# Shaping an antibody Fv against a Pseudomonas helix-turn-helix regulator

A lysine projects from a helix of the target, a helix-turn-helix transcriptional regulator from Pseudomonas, and meets both chains of the starting antibody Fv. Lysine offers a binder two kinds of chemistry: a charged tip to pair with and a hydrocarbon stem to pack against.

Target sequence: MPTIAVRLKIERKRLELTQAEMAERCGISREIWCRYEQGKGLPGSEVLQAFLKAGGNVHFVLSGESPAEETLLIERFRACPKVLQDAILRALKTEH

Starting Fv: VH: QVQLVQSGAEVKKPGASVKVSCETSGYDFGFYELSWVRQAPGHGLEWMGWIIAYYSLKNYAQKLQGRVTMTTDTSTSTAYMELRSLRSDDTAVYYCARDNEATTVPDYWGQGTLVTVSS VL: DIQMTQSPSSVSASVGDRVTITCRASQGDDIELAWFQHKPGKAPKLLIYAASKLQSGVPSRFSGSGSGTDFTLTISSLQPEDFATYYCQQDDDSSLTFGQGTRLEIK

A model of the two together, with the target as the first chain:
């Protein structure tokens, strides 16, 4: 099972941010962020709130639960033009 | 223990493609960055790209864009590197390597796969 | 991609000598710099990470220094097993690039 440190790193890479860019958004130094990714500390609530505002999936980071395909699906859906979003929602209608 | 075991040596002609496999064990495969690195005879190490199977994240070396594809199969914990339109200067030993979270650099290496491209 | 230039390309030295190898990045301020030792027929071996941190199991005669774009690997007292090719490697969070290598040969 990957650690919080590992999940922080893959979330940052999903967001396409360098350690310096993520640290800036969290109001801390790059060195402090790097220590979090090495498992040499745990971000406090203020850092996690900033991480969430930067687009980080805090639930996944803390719990390890959030299927990757669901995260990517939501991100890609939000990037679509509205016409395509509407078409996707129509296509995903559940037939029970 | 982390282990990376690569597929065997290959001989190819110019213009062909090659797909090298890297079978992993001893860790949660999809959560760690795995890089491909090659070394041509008489040359230094050349990074080719990395992949993280979780989220299907990847980045390729600029020189290889358009010719390389890196993929994974999580059911077998195996990574693949495919290099297309082979040239004689693609003759090299190809390595897969996994990063170590404590060092943040490739620290676990496969045994290497020799790919020879000759006319 | 950042280019890494090593100097010298080769060095001839005797057991017990102090050897210094340098590495310069073409650009960047936040380079995660590592040093690897590579011997024929073997996978590269990590010596130094984060510019100056010694990897577990690596002898203390190896040390690294530098920041910004200029970095140095030092071997304080060369041993017979240290004859190899040495590579610097940068990690700027999007790509990893190696220097061209420095071949260390026995005199």
């Amino acid at each position: 099972m990957p650690t919080i440190a590992v999940r922080l790193k893959i979330e940052r890479k999903r967001l396409e941010l360098t350690q310096a860019e993520m640290a800036e958004r969290c109001g801390i130094s790059r060195e402090i962020w790097c220590r979090y990714e090495q498992g040499k500390g745990l971000p406090g609530s203020e850092v996690l709130q900033a991480f969430l505002k930067a687009g980080g999936n805090v639930h996944f980071v803390l719990s390890g639960e959030s299927p990757a395909e669901e995260t990517l699906l939501i991100e890609r859906f939000r990037a679509c033009p509205k016409v395509l979003q509407d078409a996707i929602l129509r296509a995903l209608k559940t037939e029970h | 223990q982390v282990q990376l075991v690569q597929s065997g040596a290959e001989v190819k002609k110019p213009g062909a493609s090659v797909k090298v496999s890297c079978e992993t064990s001893g860790y949660d495969f999809g959560f760690y960055e795995l890089s491909w690195v090659r070394q041509a005879p008489g040359h230094g190490l050349e990074w080719m790209g990395w992949i993280i199977a979780y989220y299907s994240l990847k980045n390729y070396a600029q020189k290889l864009q358009g010719r390389v594809t890196m993929t994974t199969d999580t059911s077998t914990s195996t990574a693949y590197m495919e290099l297309r339109s082979l040239r004689s200067d693609d003759t090299a030993v190809y390595y897969c390597a996994r990063d170590n979270e404590a060092t943040t650099v490739p620290d676990y290496w496969g045994q290497g796969t020799l790919v020879t491209v000759s006319s | 991609d950042i280019q890494m230039t090593q100097s010298p390309s080769s060095v001839s030295a005797s057991v017990g000598d102090r050897v210094t190898i340098t590495c310069r990045a073409s650009q960047g301020d936040d380079i995660e710099l590592a040093w690897f030792q590579h011997k024929p027929g073997k996978a590269p071996k990590l010596l130094i990470y984060a510019a100056s941190k010694l990897q577990s199991g690596v002898p203390s005669r190896f040390s690294g220094s530098g920041s910004g774009t200029d970095f140095t690997l030092t071997i304080s007292s060369l041993q017979p097993e240290d004859f190899a090719t040495y590579y610097c490697q940068q990690d700027d969070d999007s790509s990893l690039t190696f220097g061209q290598g420095t071949r260390l040969e026995i005199k």

All structures and binding effects here are model predictions, so experiments might show something different. Residues are numbered sequentially along each chain, not by an antibody scheme.

The lysine is target Lys13. It pairs with heavy-chain Glu33 and rests against heavy-chain Trp50 and Leu57. Nearby, heavy-chain aromatic rings cover a nonpolar patch around target Ile10 and Phe60, while light-chain acids face target Arg12 and Arg30. Each round is compared with the baseline, meaning the best design so far.

## Round 1: light-chain Asp93Leu

According to the prediction, the light-chain Asp93Leu variant binds the target worse than the baseline. In CDR-L3, the aspartate forms a salt bridge with target Arg12 and hydrogen-bonds to the Gln19 backbone, while its own backbone bonds to target Lys13. Leucine gives these up to lean on target Glu16 and Leu17, which apparently does not repay the loss. Aspartate stays.

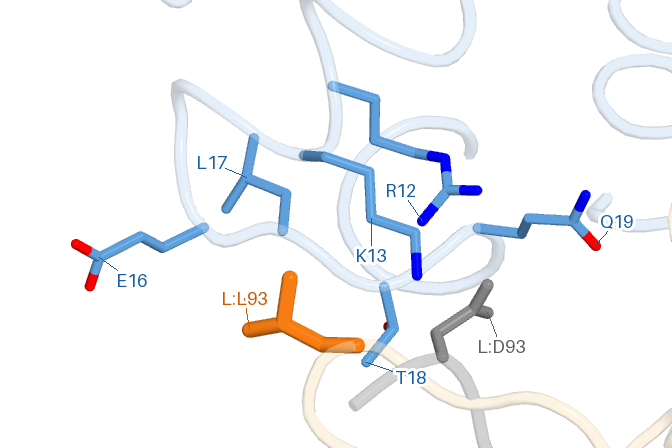
Light-chain Asp93Leu, with the old side chain gray, the new one orange, and target residues including Arg12, Glu16, Leu17 and Gln19 blue. In every panel, a dashed line is a polar contact in that particular model; only those that persist from model to model count as bonds in the text.

## Round 2: heavy-chain Thr104Gln

In the heavy-chain Thr104Gln variant, the modelled association with the target is stronger than in the baseline. Threonine at this CDR-H3 position only grazes target Gln38. Glutamine packs against that residue and hydrogen-bonds to target Lys9 and the Glu37 backbone. Its extra length probably brings a polar group to partners that threonine cannot reach. The replacement joins the baseline.

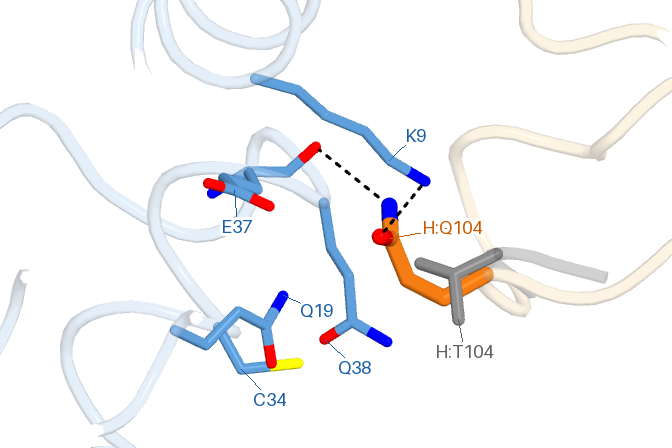
Heavy-chain Thr104Gln beside target Lys9, Glu37 and Gln38.

## Round 3: light-chain Asp92Asn

Predicted binding under light-chain Asp92Asn is essentially preserved. Acid and amide alike only brush target Thr18 from CDR-L3, so the charge seems to contribute little here. The baseline keeps aspartate.

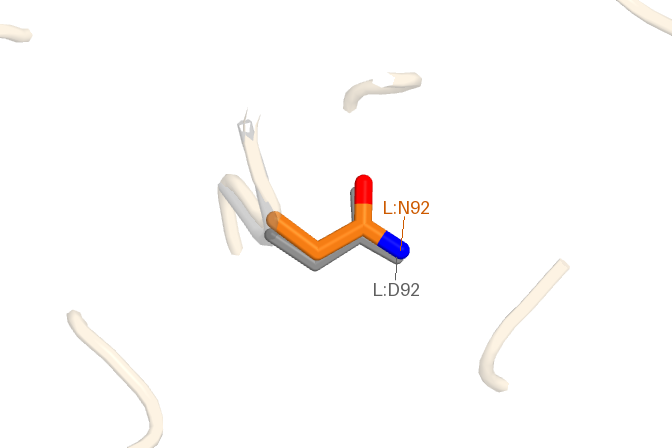
Light-chain Asp92Asn, with no target residue near enough to be drawn.

## Round 4: heavy-chain Glu101Asp

The heavy-chain Glu101Asp variant is predicted to bind less well than the baseline. From CDR-H3, glutamate hydrogen-bonds to target Thr3 and lies against Val6 and Gln38. Aspartate has the same charge but is a methylene shorter, and it makes only glancing contact. Reach is the likely difference, and glutamate is retained.

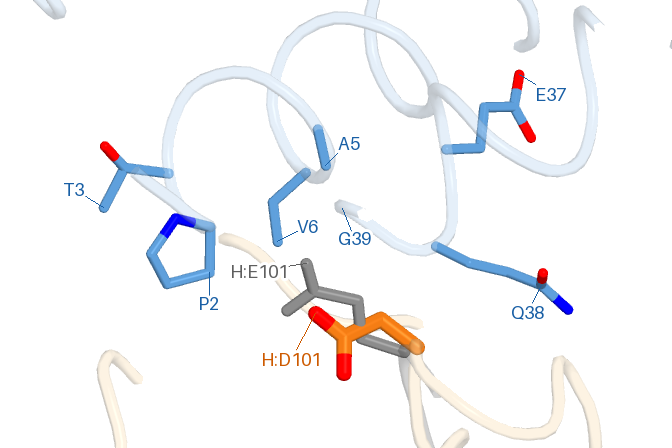
Heavy-chain Glu101Asp near target Thr3, Val6, Glu37 and Gln38.

## Round 5: heavy-chain Phe31Thr

With heavy-chain Phe31Thr, the computed hold on the target is far weaker than the baseline's. The CDR-H1 phenylalanine spans target Pro2, Ile10 and Phe60. Threonine still meets Pro2 and Ile10 but misses Phe60, and heavy-chain Tyr55 loses its packing against target Glu11. A small, partly polar side chain is probably a poor cover for this broad nonpolar patch. Phenylalanine stays.

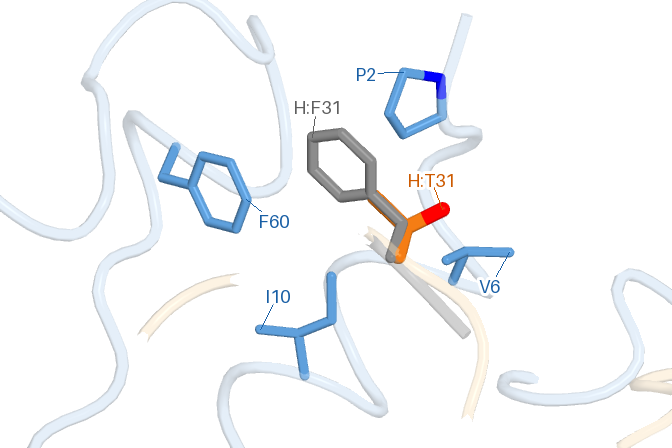
Heavy-chain Phe31Thr facing target Pro2, Val6, Ile10 and Phe60.

## Round 6: heavy-chain Tyr54His + Tyr55Phe

Modelled binding under heavy-chain Tyr54His + Tyr55Phe is impaired. Both positions lie in CDR-H2. In this baseline, Tyr54 covers target Ile10, Phe60, Pro67 and Ala68 and hydrogen-bonds to the backbones of Ser66 and Ala68. Histidine keeps Phe60 and a bond to Ser66 but lets go of the rest.

At heavy-chain position 55, phenylalanine still lies against target Ile10 and Arg14 but lacks the hydroxyl that bonds to Glu11. Either replacement could account for the decline, and neither is kept.

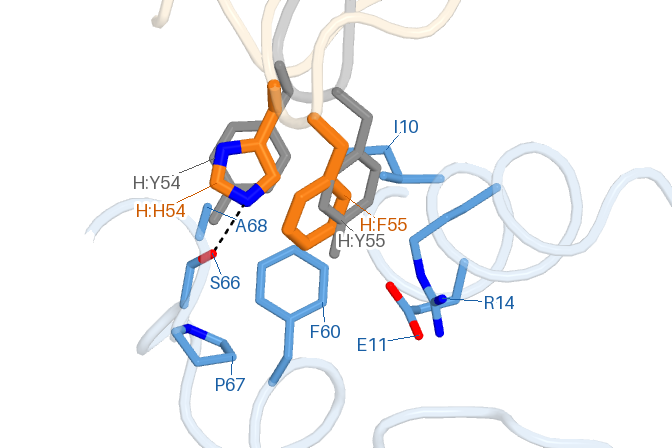
Heavy-chain Tyr54His + Tyr55Phe among target Ile10, Glu11, Arg14, Phe60, Ser66 and Ala68.

## Round 7: heavy-chain Asp28Asn

The prediction has the heavy-chain Asp28Asn variant binding worse than the baseline. The CDR-H1 aspartate rests on target Met1, whereas asparagine hardly reaches Met1 or Pro2. Heavy-chain Tyr55 also stops packing against target Glu11. The acid may suit the target's positively charged amino terminus, but these contacts do not establish that. Aspartate remains.

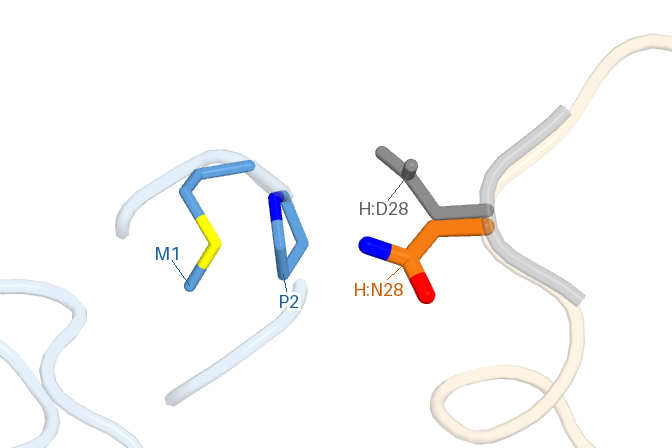
Heavy-chain Asp28Asn next to target Met1 and Pro2.

## Round 8: heavy-chain Phe31Ile

In the heavy-chain Phe31Ile variant, the interaction is expected to be weaker than in the baseline. Isoleucine keeps target Ile10 and picks up Val6, but loses Pro2 and Phe60. The backbone hydrogen bond from heavy-chain Ala102 to target Gln38 also disappears. Taken with the threonine result, this suggests that nonpolar character helps but the breadth of the ring matters too. The baseline is unchanged.

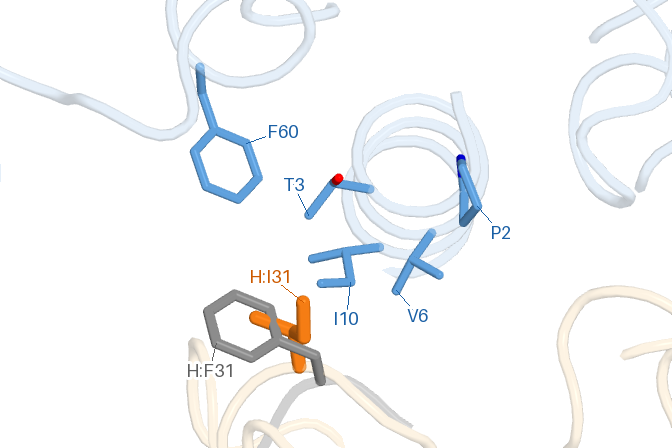
Heavy-chain Phe31Ile with target Pro2, Val6, Ile10 and Phe60.

## Round 9: heavy-chain Ile52Ser + Tyr55Asn

Predicted binding under heavy-chain Ile52Ser + Tyr55Asn is severely impaired. In the baseline's CDR-H2, Ile52 lies against target Lys13, while Tyr55 bonds to target Glu11 and covers a surface including Ile10, Arg14 and Ala68. The variant cannot be placed reliably on the target, so its contacts are unknown. Making both side chains small and polar plausibly removes too much packing, though their separate effects cannot be read from this round. The pair is set aside.

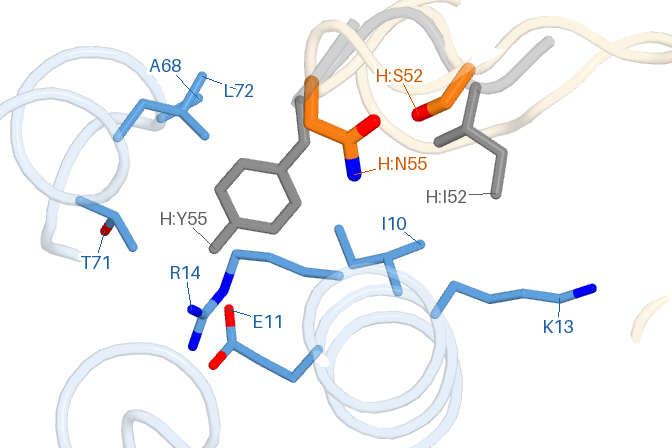
Heavy-chain Ile52Ser + Tyr55Asn laid onto the baseline pose, near target Ile10, Glu11, Lys13 and Arg14.

## Round 10: heavy-chain Tyr55Phe

On its own, heavy-chain Tyr55Phe is predicted to bind worse than the baseline. The ring stays against target Ile10 and Arg14, but the hydrogen bond to Glu11 goes, along with packing against Glu11, Ala68 and Thr71. A ring in this spot seems to benefit from a polar tip facing the target's carboxylate. Tyrosine is retained.

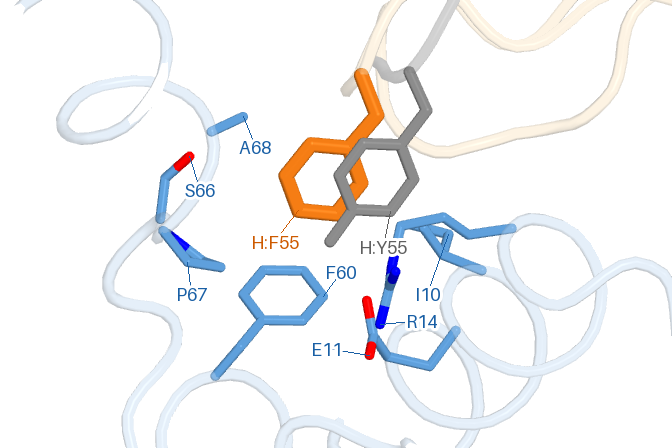
Heavy-chain Tyr55Phe beside target Ile10, Glu11, Arg14 and Ala68.

## Round 11: heavy-chain Phe31Glu + Ile52Val

In the heavy-chain Phe31Glu + Ile52Val variant, modelled affinity is far weaker than in the baseline. The original residues cover the target's Pro2, Ile10 and Phe60 patch and its Lys13, respectively. No trustworthy arrangement of the new complex emerges. A charge on the nonpolar patch is a likely cause, given the other losses at position 31, but the shorter valine may contribute. Neither replacement is carried forward.

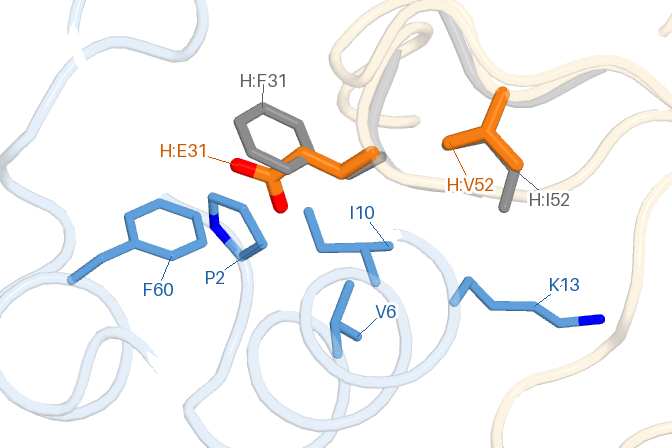
Heavy-chain Phe31Glu + Ile52Val superimposed on the baseline pose, with target Pro2, Ile10, Lys13 and Phe60.

## Round 12: light-chain Glu32Gly

Computed binding under light-chain Glu32Gly is improved. The CDR-L1 glutamate forms a salt bridge with target Arg30, which glycine scarcely contacts. However, light-chain Asp29 takes over the pairing, and light-chain Ile31 settles against target Arg30 and Glu31. Light-chain Asp30 leaves Arg30 and no longer sits near the like charge of target Glu31.

Glycine may let this very acidic loop rearrange into a better fit. The general lesson is to judge a lost salt bridge together with what its neighbours gain. This variant becomes the baseline.

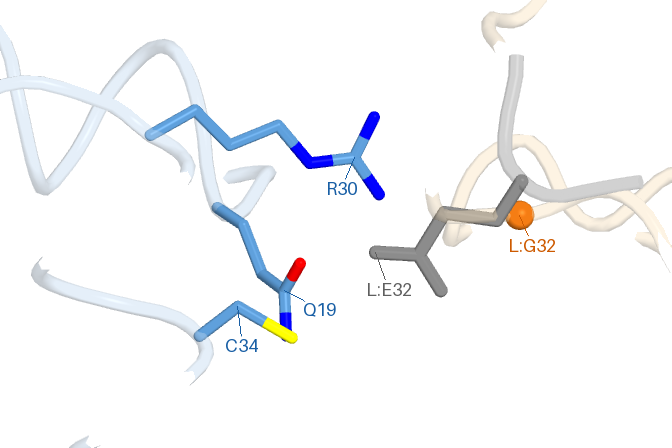
Light-chain Glu32Gly near target Gln19, Arg30 and Cys34.

## Round 13: light-chain Asp93Gly + Ser94Leu

According to the prediction, the light-chain Asp93Gly + Ser94Leu variant binds better than the baseline. Glycine surrenders the aspartate's salt bridges with target Arg12 and Lys13, but hydrogen-bonds to both through its backbone. Where serine has no stable contact, leucine lies across target Lys13, Glu16, Leu17 and Thr18. The backbone of light-chain Asp91 gains a bond to target Arg30, while heavy-chain Asp28 loosens from target Met1 and Pro2.

Compare round 1, where leucine at position 93 reaches part of the same surface at the expense of the backbone bond. Here, flexible glycine may allow bonding and packing together. Neither replacement is tested alone, so the credit belongs to the pair, and both enter the baseline.

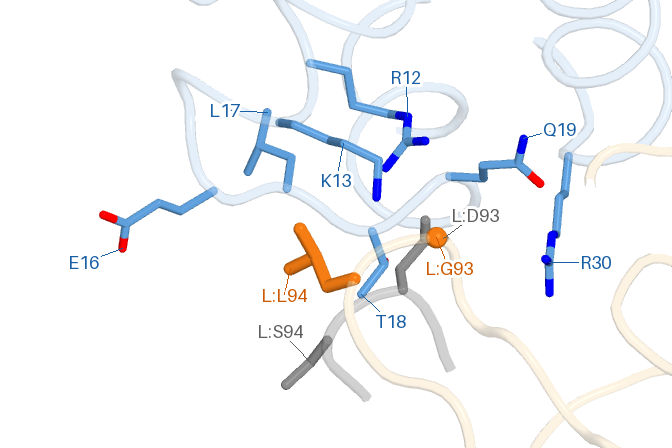
Light-chain Asp93Gly + Ser94Leu alongside target Arg12, Lys13, Glu16, Leu17 and Thr18.

## Round 14: heavy-chain Asp28Asn + light-chain Leu94Pro

With heavy-chain Asp28Asn + light-chain Leu94Pro, the predicted interaction is far weaker than in the baseline. Of the leucine's target partners, proline keeps only Glu16. Backbone bonds from light-chain Gly93 to target Arg12 and from light-chain Asp91 to target Arg30 vanish, although Asp91 gains a salt bridge with target Lys13.

Proline's rigid ring probably reshapes CDR-L3. Heavy-chain position 28 has only marginal contact either way, but Asp28Asn is unfavourable alone in round 7 and may share the blame. Both replacements are dropped.

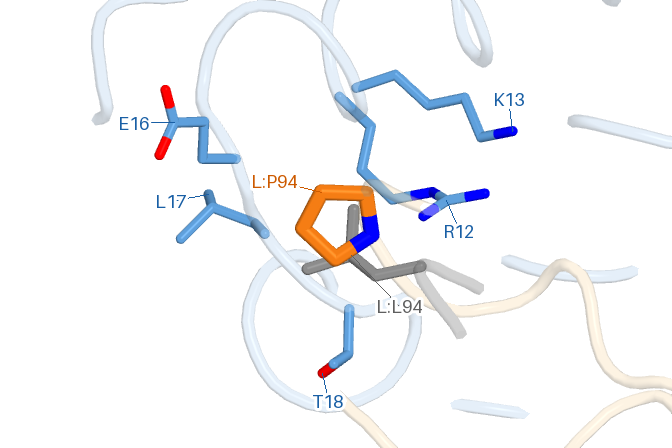
Light-chain Leu94Pro facing target Arg12, Lys13, Glu16, Leu17 and Thr18.

## Round 15: heavy-chain Tyr55Asn

Modelled binding under heavy-chain Tyr55Asn is roughly preserved. Tyrosine packs against target Ile10 and Arg14 and bonds to Glu11, whereas asparagine merely skims Ile10 and Arg14. The contacts do not explain why this is tolerated when phenylalanine is not. The result hints that Ile52Ser matters in round 9, although the baseline has since changed. Tyrosine stays.

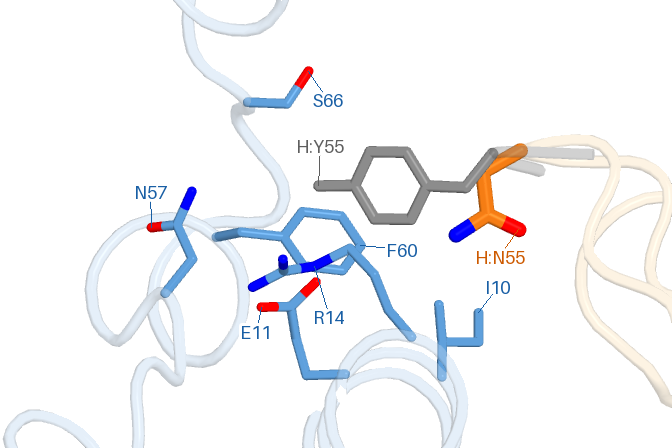
Heavy-chain Tyr55Asn near target Ile10, Glu11 and Arg14.

## Round 16: light-chain Asp29Tyr

The light-chain Asp29Tyr variant is computed to bind worse than the baseline. Aspartate packs against target Arg30 and forms a salt bridge with it, while tyrosine makes only slight contact. Light-chain Asp30 picks up the bridge, but light-chain Ile31 loses its packing against the arginine. Charge pairing alone seems insufficient without the surrounding fit, and aspartate is kept.

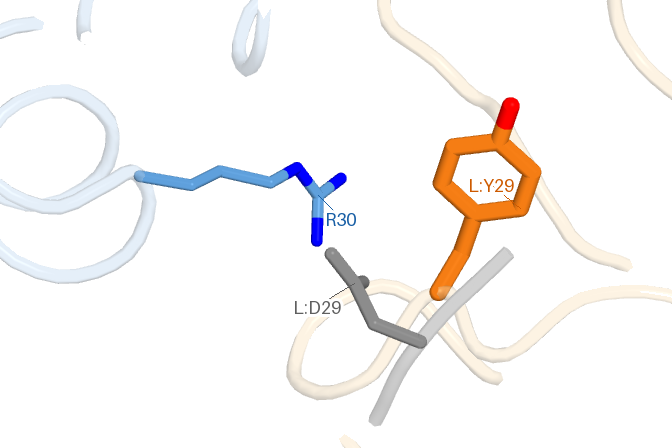
Light-chain Asp29Tyr beside target Arg30.

## The resulting design

The best design overall is the baseline from round 13, carrying heavy-chain Thr104Gln and light-chain Glu32Gly + Asp93Gly + Ser94Leu. It is predicted to bind far better than the starting Fv, and its interface is modelled with confidence.

Final Fv: VH: QVQLVQSGAEVKKPGASVKVSCETSGYDFGFYELSWVRQAPGHGLEWMGWIIAYYSLKNYAQKLQGRVTMTTDTSTSTAYMELRSLRSDDTAVYYCARDNEATQVPDYWGQGTLVTVSS VL: DIQMTQSPSSVSASVGDRVTITCRASQGDDIGLAWFQHKPGKAPKLLIYAASKLQSGVPSRFSGSGSGTDFTLTISSLQPEDFATYYCQQDDGLSLTFGQGTRLEIK

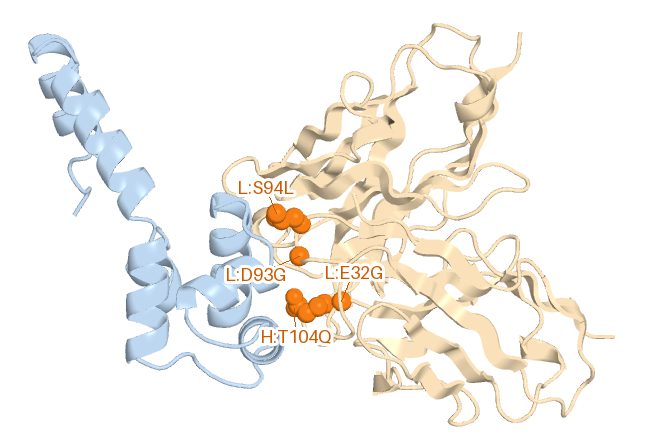
The whole final complex, with the target pale blue, the binder pale orange, and side chains that differ from the start as orange spheres.

## What this target wants from a binder

On the heavy chain, the predictions favor broad aromatic side chains at positions 31 and 54, which together cover target Pro2, Ile10 and Phe60. The evidence is clearest for Phe31. Position 55 accepts tyrosine or, in the final background, asparagine. CDR-H3 benefits from long polar residues, with Glu101 reaching target Val6 and Gln104 reaching target Lys9, Glu37 and Gln38. Heavy-chain Glu33, Trp50 and Leu57 surround target Lys13, and heavy-chain Asp99 pairs with target Lys9, though no round tests these positions.

On the light chain, the predictions favor an acid at position 29 and a nonpolar side chain at 31 against target Arg30, with glycine at 32. They also favor Gly93 together with Leu94, which combine backbone bonds to target Arg12 and Lys13 with packing along target Glu16 to Thr18.

The predictions argue against shrinking heavy-chain Phe31 or Glu101, neutralising heavy-chain Asp28, or removing only the hydroxyl of heavy-chain Tyr55. They likewise disfavor leucine at light-chain 93 and tyrosine at light-chain 29. A charge at heavy-chain 31, smaller residues at heavy-chain 52 and proline at light-chain 94 also look risky, although each is seen only alongside another replacement.